Researcher: The target is a HEPN domain-containing protein from Micrococcales.

Target sequence: MLDQAQAVLDGASSARNRMACWIARAALEEAVRARLAVKGRPPGSGAMRSLLTCFEVAYSDDPLLVDDAEYSWAGLSNACHQHAFELGPTAIEAQRLIDAVRRVATKTT

Starting minibinder: MKTQAEKVVDVLTSANEAPGSLSDEQREEILSTLQSAIESQDDPDALAGFIDMIEEIVADDSMSEALRQAFRNVLEWYERELAA

Co-folded model of the target and the binder:
């Protein structure tokens, strides 16, 4: 998913920033669920906020990983919740969020 | 078997590639995938953002008219659902 998010962000579409953020949000949920499964904590059917609460507890010994997950969720949540006269996410913001999700998905310790 | 999220990612990736034409099957896949995603979204703020993204795609002059019309059909369906 993240390689697809990056390819979309690098593209020419006027919608590329929102599309890339939507893909990155899906990738973050997948990464959080995968890491919870590693800890023997089967993912619930609940909203991502509930998953992040479980993630914070399960990975409390790696606060930088937790910080990246919370940062990327908050930013992607904001980018995907456009319902006023607000501008969409910038390409710089989308890139920072993709980078944070990639750290969550790939960090080894 | 692809998840709903993976199907939506494929639709967005295909749109970003800006295909010049769509088969009937491609049009129906866009419609069914995006309708299912809208119907399953429980968070109204996330739903509104998803609709905004589709509106941006419809307004994107770099997209072929066939592609823009496929996404516009989703918006037309959604407006009918709101009226019901």

Modeller: All structures here, and all verdicts on whether binding rises, falls or holds, are computed rather than measured.

Researcher: Does L12V+E56R in the binder leave the target bound more firmly than the starting design does?

Modeller: No, far less firmly, the prediction says, and no reliable pose emerges. In helix 1, L12 rests against target M19, W22 and I23, while in helix 3, E56 forms a salt bridge with target R18. Valine shortens a hydrophobic contact and arginine brings like charges together, so either could be responsible.

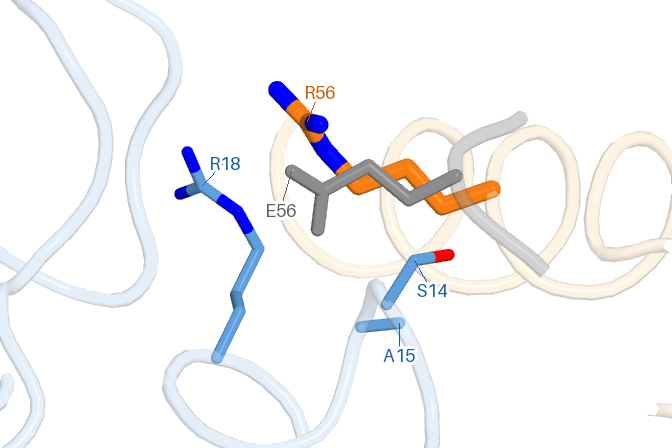
E56R near target A15 and R18, with the old side chain gray, the new one orange and target residues blue. Dashes in these pictures mark polar contacts in a single prediction; a bond that most other predictions lack is treated as absent in the text.

Researcher: Predict the effect of A5L+G49Y on complex formation.

Modeller: It is predicted to be strongly disfavoured, with no dependable placement. Binder A5 grazes target M1, W22 and A26, and G49 grazes target C80 and Q82. The larger side chains may not fit there.

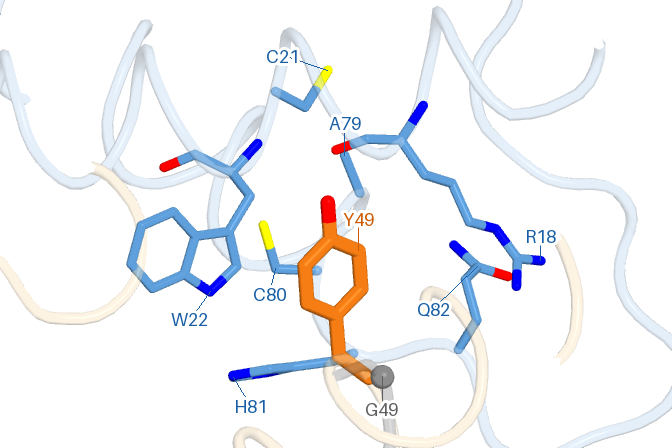
G49Y laid onto the parent's pose, near target C80, H81 and Q82.

Researcher: Would the binder bind better or worse after V9Q+D52W?

Modeller: Much worse, by prediction, and the pose is uncertain. Binder V9 nestles against target M1, Q4 and I23, and D52 meets target Q82. A polar group on a largely greasy patch could hurt, as could tryptophan's bulk.

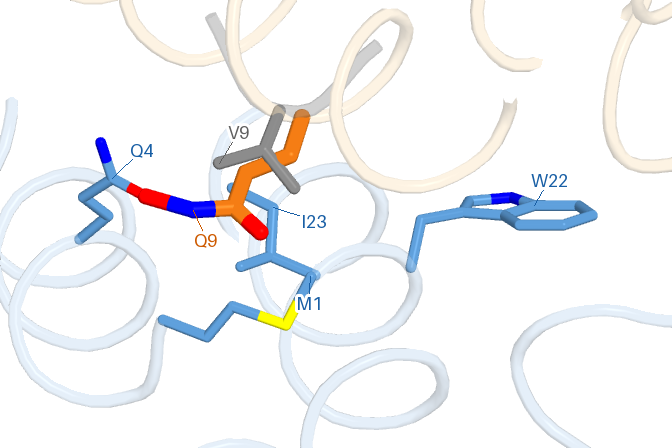
V9Q beside target M1, Q4 and I23.

Researcher: Is binding lower or higher after T13V+A46D?

Modeller: Higher, in the model, so this becomes the parent. Binder T13 only brushes target Q4 and V8, whereas V13 settles against Q4. A46 skims target R25, C80 and H81, whereas D46 forms a salt bridge with R25 and a hydrogen bond to H81. An acid suits those partners, though either change could supply the gain.

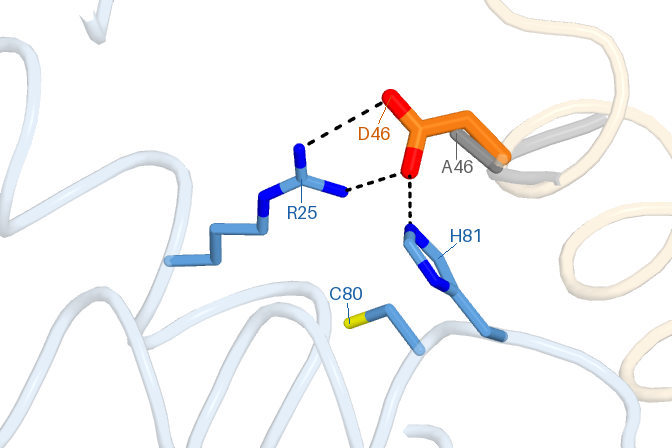
A46D with target R25, C80 and H81.

Researcher: True or false: L12S+M53F strengthens binding.

Modeller: False; predicted binding gets far weaker, with no trustworthy pose. Binder L12 and M53 both cover target M19 and W22. Serine gives up hydrophobic surface, and a rigid ring may fit less well than flexible methionine.

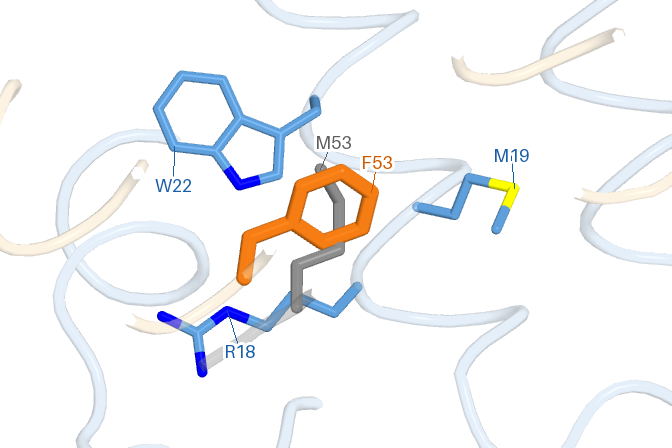
M53F against target R18, M19 and W22.

Researcher: Does A5P+L12I hold the target more firmly than the parent?

Modeller: No, it is expected to hold far less firmly. Binder P5 still skims target W22 and A26, and I12 keeps leucine's partners, so the contacts don't explain it. Proline may disturb helix 1, or isoleucine's branching may fit poorly.

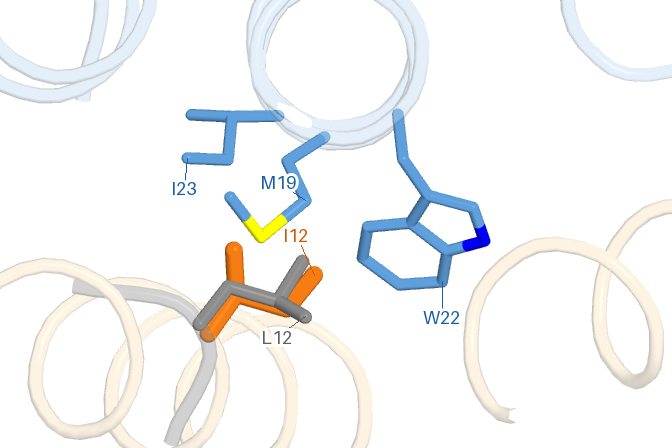
L12I beside target M19, W22 and I23.

Researcher: What is the forecast for complex formation with V9L+D52E?

Modeller: It is predicted to be heavily disfavoured. Binder L9 retains valine's partners. In this parent, D52 forms a salt bridge with target R18 and touches target Q82; E52 merely leans on R18. The lost bridge might matter, or leucine might crowd its site.

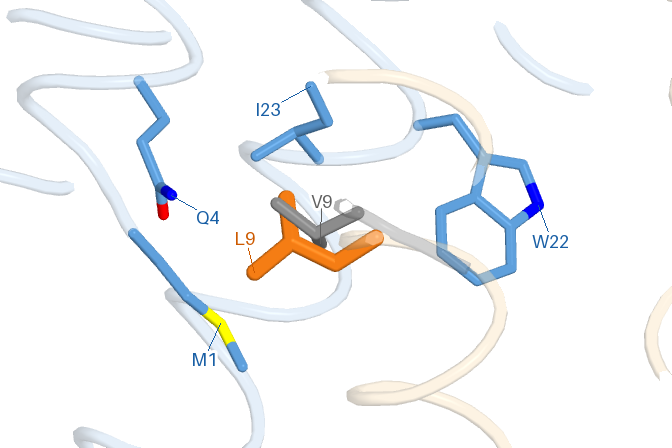
V9L among target M1, Q4 and I23.

Researcher: Is binding better or worse with D10E+D60E?

Modeller: Worse, in the prediction. Binder position 10 loses a faint contact with target Q4. In a binder loop, D60 hydrogen-bonds to target S13 and the backbone of S14, while E60 bonds only to S14. The shorter acid may suit this target loop better.

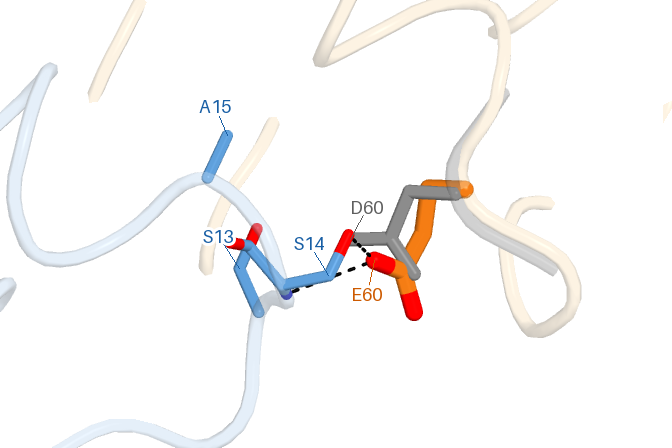
D60E next to target S13 and S14.

Researcher: Does A5N+D52N lower or raise binding?

Modeller: Neither; predicted binding is essentially the same, and the parent stays. Binder N5 makes fuller contact with target A26, while N52 loses the salt bridge to target R18. Either the effects cancel or that bridge matters little, which would cast more suspicion on V9L earlier.

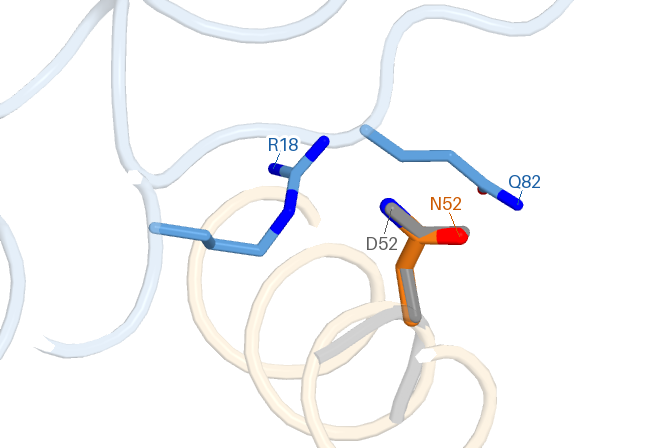
D52N near target R18 and Q82.

Researcher: True or false: A5S+N16Y improves binding.

Modeller: False; computed binding drops sharply. Binder S5, like alanine, makes only glancing contact. Y16 keeps asparagine's contact with target V8, reaches target G11 and S13, and hydrogen-bonds to the backbone of G11 and A12. However, binder L12 loses target I23, and binder E56 loses target A15. The ring may gain its contacts by unseating others.

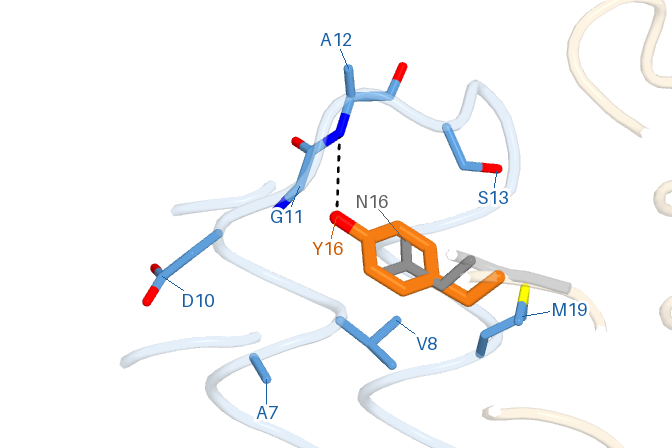
N16Y beside target V8, G11, A12 and S13.

Researcher: Is the target bound more firmly after V8M+D45Y?

Modeller: No, much less firmly, according to the model. Binder position 8 still lies against target W22, and position 45 against target H81. Both side chains grow, but the contacts offer no clear explanation.

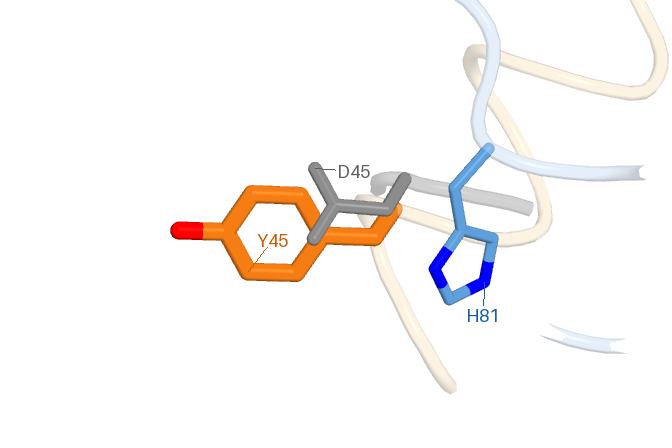
D45Y next to target H81.

Researcher: Predict how N16S+F50K affects complex formation.

Modeller: It is predicted to be strongly disfavoured, and the binder finds no convincing position. Its N16 touches target V8, and its F50 lies against target W22. Swapping an aromatic partner of tryptophan for a charged one seems the likelier problem, though serine isn't cleared.

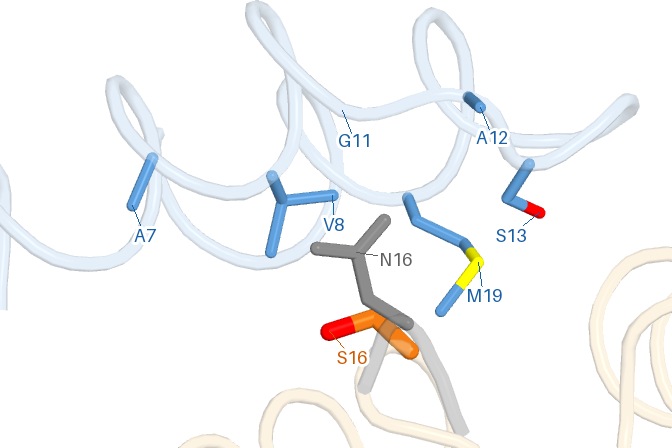
N16S near target V8 and G11.

Researcher: Would it bind better or worse with A5D+F50Q?

Modeller: Far worse, as modelled. Binder D5 presses closer to target W22 but puts its negative charge near target E29. Q50 hardly reaches W22, and binder V9 loses target M1. Repulsion and lost aromatic packing are both plausible causes.

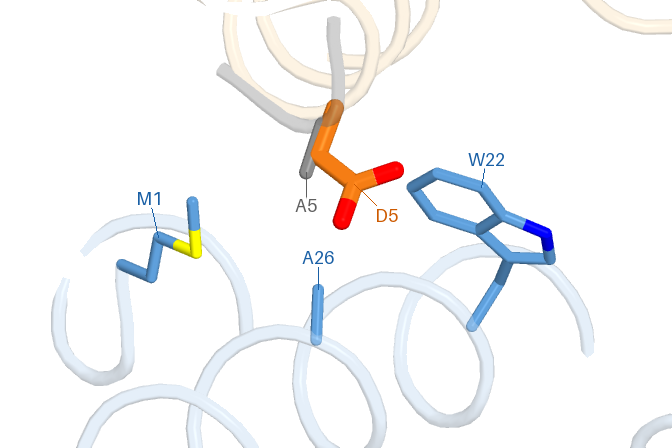
A5D near target M1, W22 and A26.

Researcher: Is binding lower or higher with M53N+M63Y?

Modeller: Much lower, by prediction, with no settled pose. Binder M53 spans target R18, M19 and W22, whereas M63, in a loop, only grazes target S13. Short, polar asparagine probably cannot replace that packing, though tyrosine may contribute to the loss.

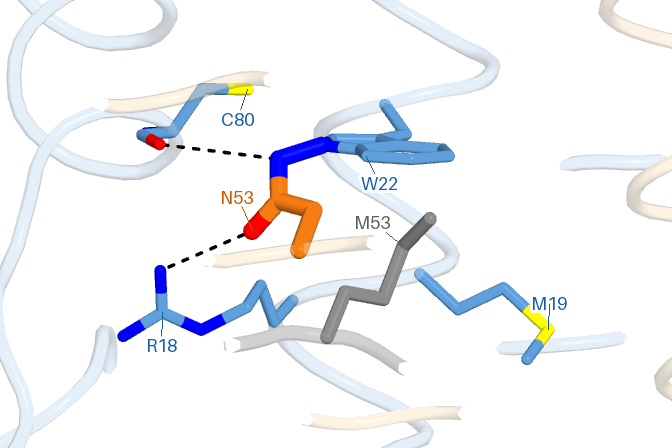
M53N facing target R18, M19 and W22.

Researcher: True or false: M1P+N16A strengthens binding.

Modeller: True, predicted binding improves, and this becomes the parent. Binder position 1 has no lasting target contact either way, and A16 touches target V8 as asparagine does. The contacts don't explain the gain. Alanine may steady helix 1 and suit a nonpolar neighbour, but its effect can't be separated from proline's.

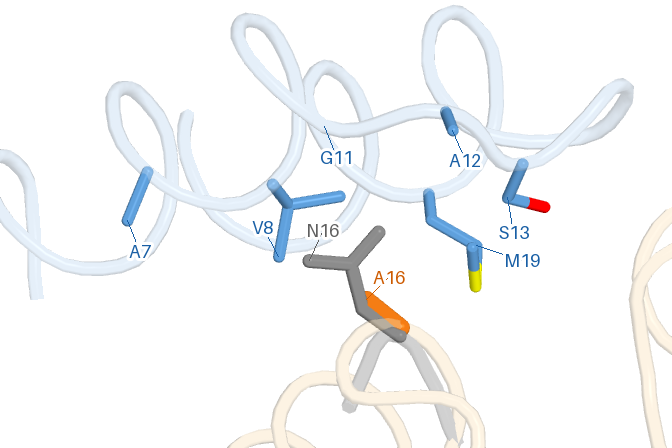
N16A beside target V8.

Researcher: Does D46A+G49R give a firmer hold than the parent?

Modeller: No, a far looser one is predicted, without a credible pose. Alanine removes the binder's salt bridge to target R25 and hydrogen bond to target H81. Arginine adds bulk and positive charge where G49 skims target R18, C80 and H81. The starting design accommodates A46, so arginine probably contributes to the loss.

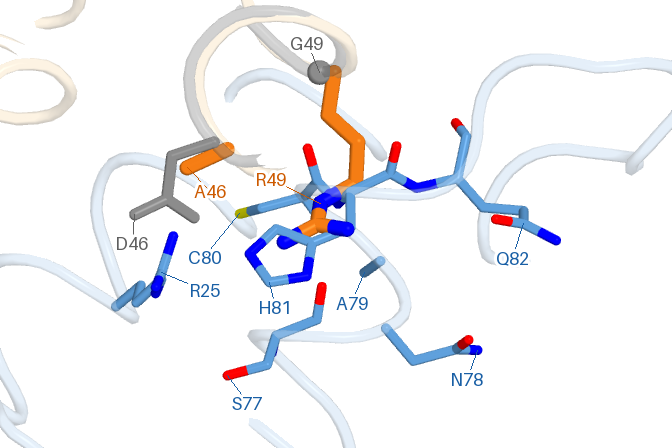
G49R and D46A laid onto the parent's pose, near target R25, C80 and H81.

Researcher: Which design is best overall?

Modeller: The one carrying M1P+T13V+N16A+A46D. It is predicted to bind better than the start, and its interface is modelled with confidence.

Final sequence: PKTQAEKVVDVLVSAAEAPGSLSDEQREEILSTLQSAIESQDDPDDLAGFIDMIEEIVADDSMSEALRQAFRNVLEWYERELAA

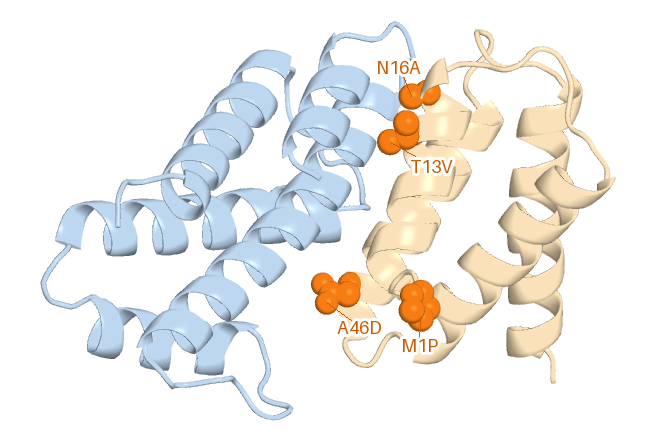
The final complex, with the target pale blue, the binder pale orange and side chains that differ from the start as orange spheres.

Researcher: What does this target want from a binder?

Modeller: The predictions favour closely fitting hydrophobic side chains over target M19, W22 and I23, supplied by binder V8, V9, L12, F50, M53 and I57. Small nonpolar V13 and A16 meet target Q4 and V8. Around that core they favour acids: binder D46 for target R25 and H81, E56 for target R18, and D60 for target S13 and S14.

They argue against polar or reshaped core residues, bulk at binder positions 16 and 49, positive charge near target R18, and negative charge near target E29. Because the changes come in pairs, each single-position preference remains an inference.